The target was the ArpU family phage transcriptional regulator from Lactobacillus pasteurii DSM 23907 = CRBIP 24.76.

Target sequence: MGIDDIETTKNVKSFFESDFWHYVQQGGIHPNQLSSPQLDGISAHTNINGLESSLINQMNKADRAQYLATTILIALFDCSDFEYERHKTIMHRLFVKHMTQEQVCISLNFSQYQLRKQLTLGCIEFAERLNYWRIKRDATELPNLIVEKTNDI

Starting minibinder sequence: SNVSLAEFLERVMDRLQARRRAGLARAASSAGLPPGARRFAERLSRLFGGIELELAADLHEELVSLFGVSASDVNEVYDEVEAEVDAE

A model of the two together, with the target as the first chain:
């Protein structure tokens, strides 16, 4: 049974549009909260034990989110980038740099047809590499994005 | 030598996160292009042939941003991981 290209590609696109950026943002909150004027403005004479415990808990969650974002980036950079396929570059430019498909076509000298074809193949490759890396790094919060074709009886 | 790009980057990123956790990383001080991005990209492209220089330079900036570290921290960690790989 093969991979459902359409549904797997939809999962990868949706993942980069929401889950990935959620982890990036959550992983970045940690340093801002420790150095924020709000925290610095809390006097040494206030009871900050509850606040300090909450900040430590957010630090641990931010560390985990950063670990997950790292795992996603590792999987992306584990994708192929052969000159006429450019899977890693296509996905990085679209999903991380937020370039439009037209901008990516111009930058790579690809037709719209070639871009769509290679984006689909790249998304399937990414889903496979993410499944490998999420297991290897014990990052099980990350989903298996692979959709297999259904068997019709 | 026997380490893929993805495995090399895993070691780099894990060390950057460890530096941040330990409070050893310098705060990012400049919003401009980091001085080491071009050198990082050239070294990474030479080491793993096939990564595009623009992509490798973007990666350097992304590591600075993601971990809130300086360009120096990224370059130092690169050196540490490269030396580790060379010794294996």

All structures and binding effects described here were predicted by computation, and none was measured.

Trial 1 made the replacements M13R and D14N in binder helix 1 and was predicted to be strongly deleterious. Met13 had rested against target Thr70, Leu73 and Ile74, while Asp14 had formed a salt bridge with target Arg137. The variant could not be placed reliably, perhaps because a charge entered a largely nonpolar patch. The starting design remained the baseline.

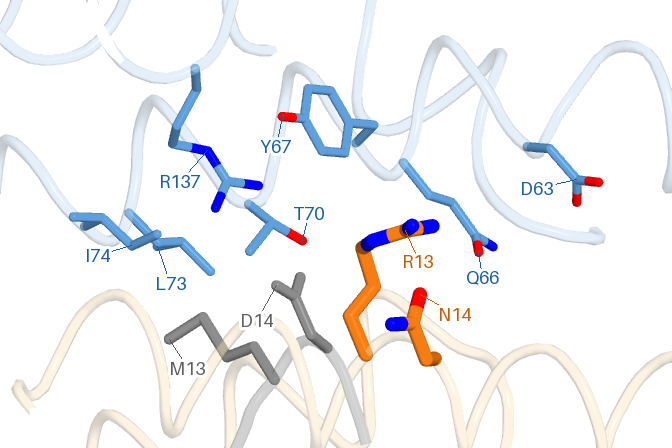
M13R and D14N near target Thr70, Leu73, Ile74 and Arg137, with old side chains gray, new ones orange and target residues blue. These views use one predicted model apiece and draw its polar contacts as dashes; the discussion ignores those that don't recur across predictions.

Trial 2 paired M13R with F67M in helix 3 and was computed to be highly unfavorable. Arg13 hydrogen-bonded to target Thr70 but gave up Leu73 and Ile74 and lay near the like-charged Arg137, a plausible source of repulsion. Met67 only grazed target Gln66, against which Phe67 had packed, and binder Gln17 lost its contacts.

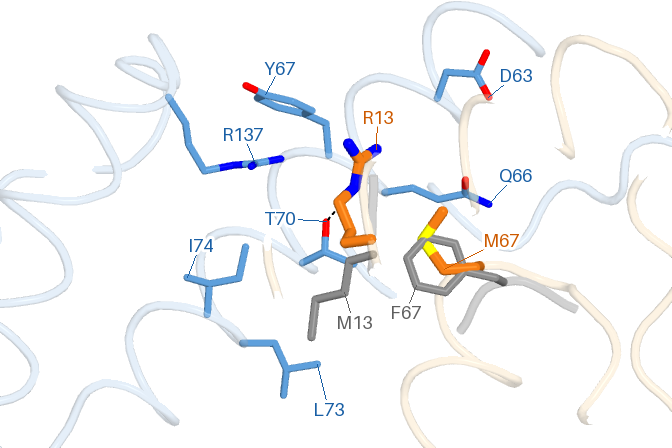
M13R and F67M with target Gln66, Tyr67, Thr70 and Arg137.

In trial 3, S65A and F67L, both in helix 3, were predicted to be beneficial. Neither serine nor alanine at position 65 made steady contact. Leu67 kept target Gln66 and added Thr70, binder Leu66 gained target Ala69 and Thr70, and binder Gln17 now hydrogen-bonded to target Gln66. The smaller leucine may have let the helix seat more closely, although its effect was not isolated. This design became the baseline.

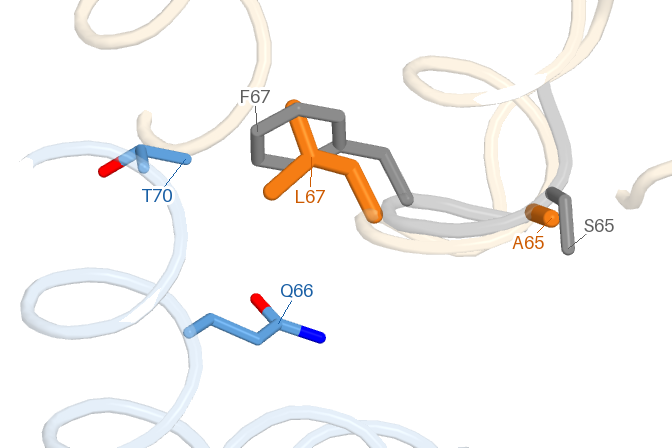
F67L and S65A with target Gln66 and Thr70.

D14S and L66F, in trial 4, were predicted to be neutral and were not retained. Ser14 exchanged the salt bridge to target Arg137 for a hydrogen bond. The larger Phe66 kept target Val24 and traded Ala69 and Thr70 for Trp21 and Leu73. Both positions may have some latitude, or a gain may have offset a loss.

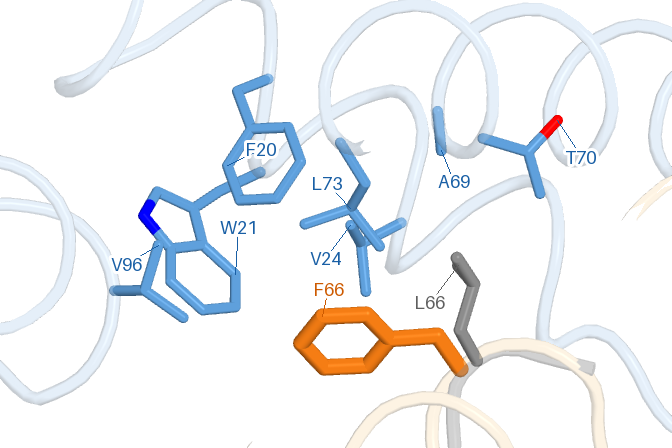
L66F among target Trp21, Val24, Ala69, Thr70 and Leu73.

Trial 5 introduced L9M and R20Y in helix 1, a pair computed to be very unfavorable. Leu9 had lain against target Phe77, and Arg20 had touched target Pro31 and hydrogen-bonded to the Ile29 backbone. No dependable complex emerged, so contacts could not show which replacement mattered.

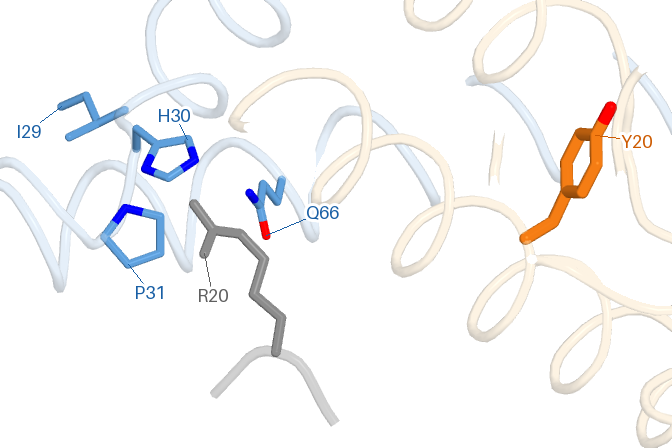
R20Y laid onto the earlier pose, near target Ile29, His30 and Pro31.

For trial 6, L9R and the loop replacement I51K were predicted to be severely deleterious. Both original side chains had packed against target Phe77, and the variant's placement was uncertain. Positive charges probably suited this aromatic patch poorly, particularly with target Lys88 nearby.

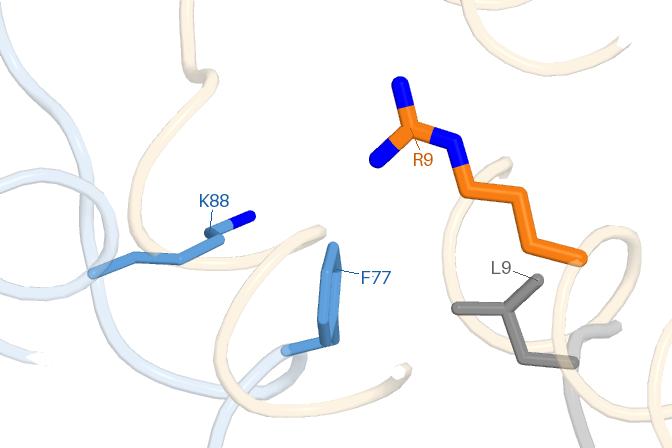
L9R laid onto the earlier pose, beside target Phe77 and Lys88.

Trial 7 combined R21L in helix 1 with I51E and was computed to be strongly unfavorable. Leu21 made no steady contact where arginine had formed a salt bridge with target Asp63. Glu51 left target Phe77 and approached the like-charged Glu83. Lost attraction and new repulsion could both have contributed.

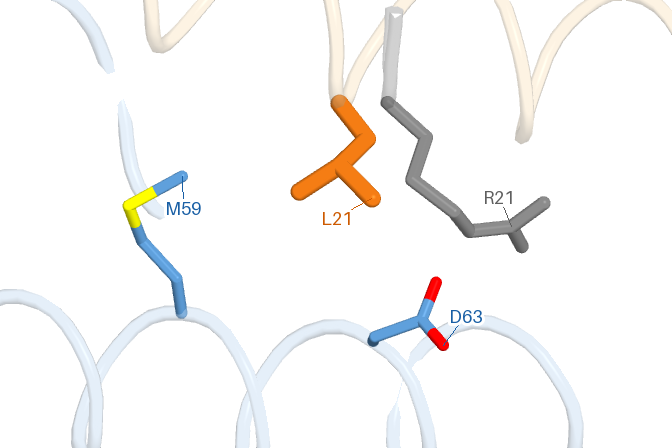
R21L near target Met59 and Asp63.

L9K and the helix 3 replacement D58Y, in trial 8, were predicted to be highly deleterious. Asp58 had packed against target His92 and paired with Lys97. The binding mode became unclear, plausibly because tyrosine could not form that salt bridge and lysine put a charge where Leu9 had met target Phe77.

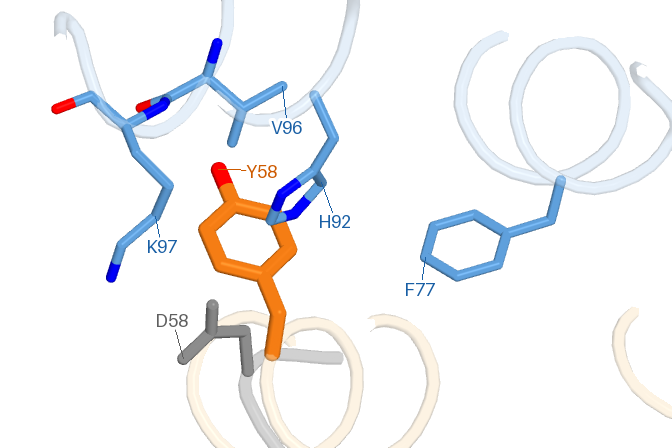
D58Y laid onto the earlier pose, near target His92, Val96 and Lys97.

In trial 9, D14P and the loop replacement E52D were computed to be very unfavorable. No reliable arrangement was obtained. Proline removed the charge facing target Arg137 and may have distorted helix 1, while the shorter aspartate might have fallen short of target Arg86 and Arg93, the salt-bridge partners of Glu52.

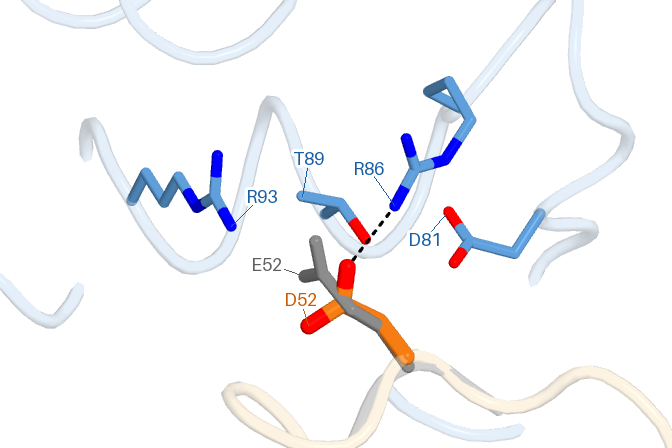
E52D with target Asp81, Arg86, Thr89 and Arg93.

Trial 10 joined D14A with Q17K in helix 1, and the prediction was strongly deleterious, with the binder's position unresolved. Gln17 had hydrogen-bonded to target Asp63 and Gln66 and packed against Tyr67. Its amide could both donate and accept hydrogen bonds, whereas lysine could only donate. Ala14, unlike the serine of trial 4, offered target Arg137 no polar partner.

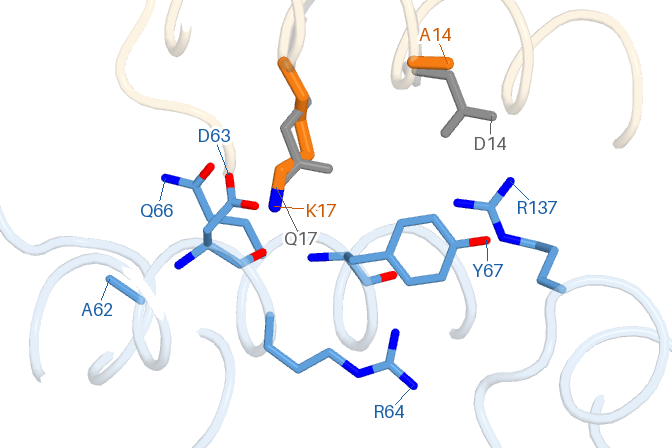
Q17K and D14A laid onto the earlier pose, near target Asp63, Gln66, Tyr67 and Arg137.

Trial 11, with E7K in helix 1 and Q17D, was computed to be unfavorable. Lys7 packed against target Trp133, which Glu7 had only brushed, but the short, acidic Asp17 lost the hydrogen bonds to target Asp63 and Gln66. Binder Arg20 shifted from the target's Ile29 and Pro31 to those residues, apparently without making up the loss.

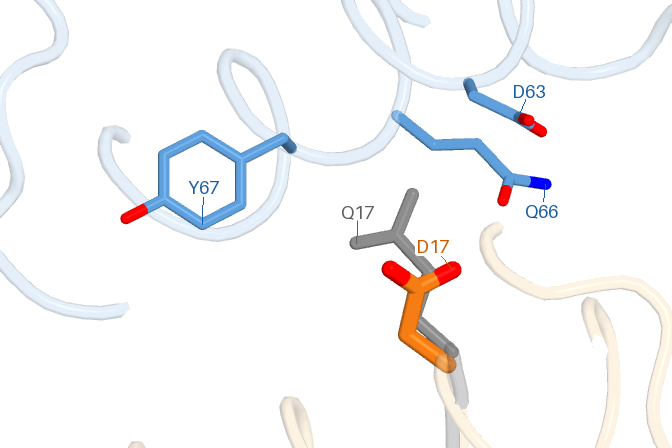
Q17D with target Asp63, Gln66 and Tyr67.

The replacements E7W and R21H in trial 12 were predicted to be deleterious. Trp7 found no lasting contact, and His21 reduced the salt bridge with target Asp63 to a hydrogen bond, suggesting that charge mattered there. Binder Gln17 also lost a hydrogen bond to Asp63, and binder Glu52 its salt bridge to target Arg86.

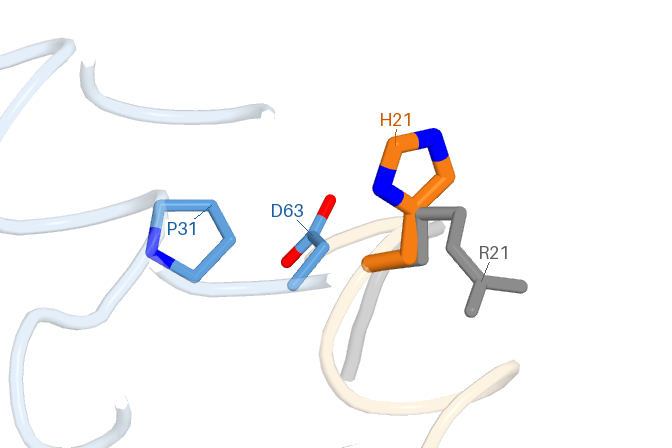
R21H near target Pro31 and Asp63.

Trial 13 made S4T in the N-terminal loop and A56L in helix 3 and was computed to be favorable. Neither original residue had steadily touched the target. Thr4 stayed clear, and Leu56 just reached target Phe77. Binder Arg20 gained a hydrogen bond to target Gln66, while binder Ile51 and Leu66 lost contact with target Phe77 and Thr70, respectively. These shifts did not clearly explain the gain. Both replacements entered the baseline.

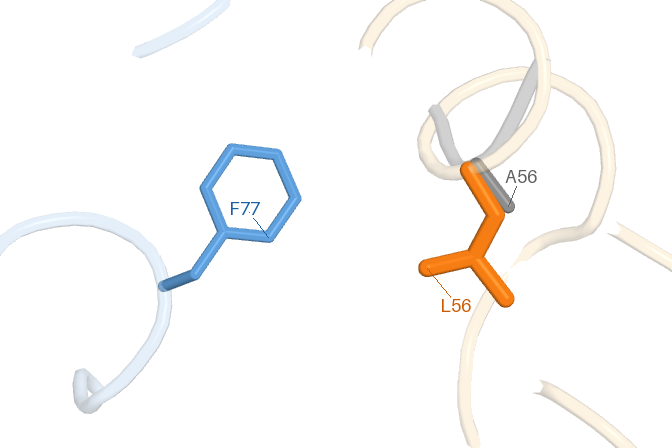
A56L beside target Phe77.

In trial 14, E7D and E10I in helix 1 were predicted to be severely deleterious. Asp7 loosened the contact with target Trp133. Ile10 kept the packing against target Ile74 and Trp133 but lost the salt bridges to Lys136 and Arg137, and binder Gln17 shed hydrogen bonds. Nonpolar contact alone seemed insufficient beside this basic patch.

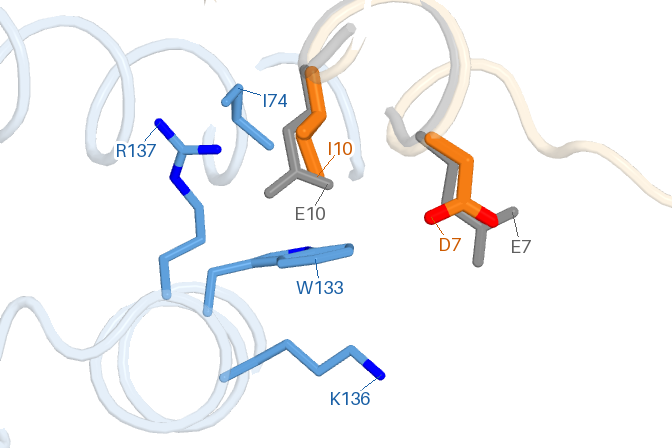
E10I and E7D with target Ile74, Trp133, Lys136 and Arg137.

Q17Y and L66V, in trial 15, were computed to be highly unfavorable. Tyr17 kept the hydrogen bond to the target's Asp63 backbone but exchanged those to Asp63's side chain and Gln66 for packing. The shorter Val66 lost target Val24 and only skimmed Ala69. Both changes plausibly worsened the fit.

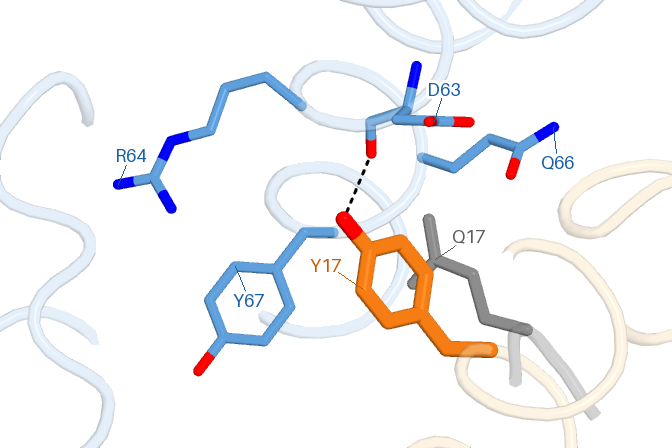
Q17Y with target Asp63, Gln66 and Tyr67.

The best design was that of trial 13, carrying S4T, A56L, S65A and F67L. It was predicted to be far better than the start, with a confidently modelled interface.

Final sequence: SNVTLAEFLERVMDRLQARRRAGLARAASSAGLPPGARRFAERLSRLFGGIELELLADLHEELVALLGVSASDVNEVYDEVEAEVDAE

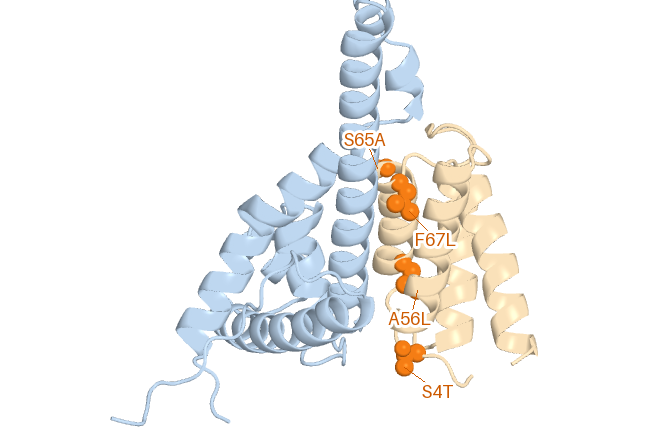
The final complex, with the target pale blue, the binder pale orange and side chains differing from the start as orange spheres.

Overall, the predictions favored nonpolar binder side chains along two target patches: Leu9, Leu55 and Leu59 against Phe77, and Met13, Leu66 and Leu67 across Val24, Ala69, Thr70 and Ile74. Around these, they favored complementary charge: binder Glu10 and Asp14 toward target Lys136 and Arg137, Glu52 and Glu54 toward the Arg86/Arg93 patch, Asp58 toward Lys97, and Arg21 toward Asp63. Binder Gln17 supplied hydrogen bonds to target Asp63 and Gln66, and no variant replacing it fared as well. Ser14 with Phe66 was tolerated.

The predictions argued against charges at binder positions 9, 13 and 51, proline within helix 1, a short side chain at 66, and loss of charge at 10, 21 or 58. Because every trial changed two residues, these preferences for individual positions remained inferences.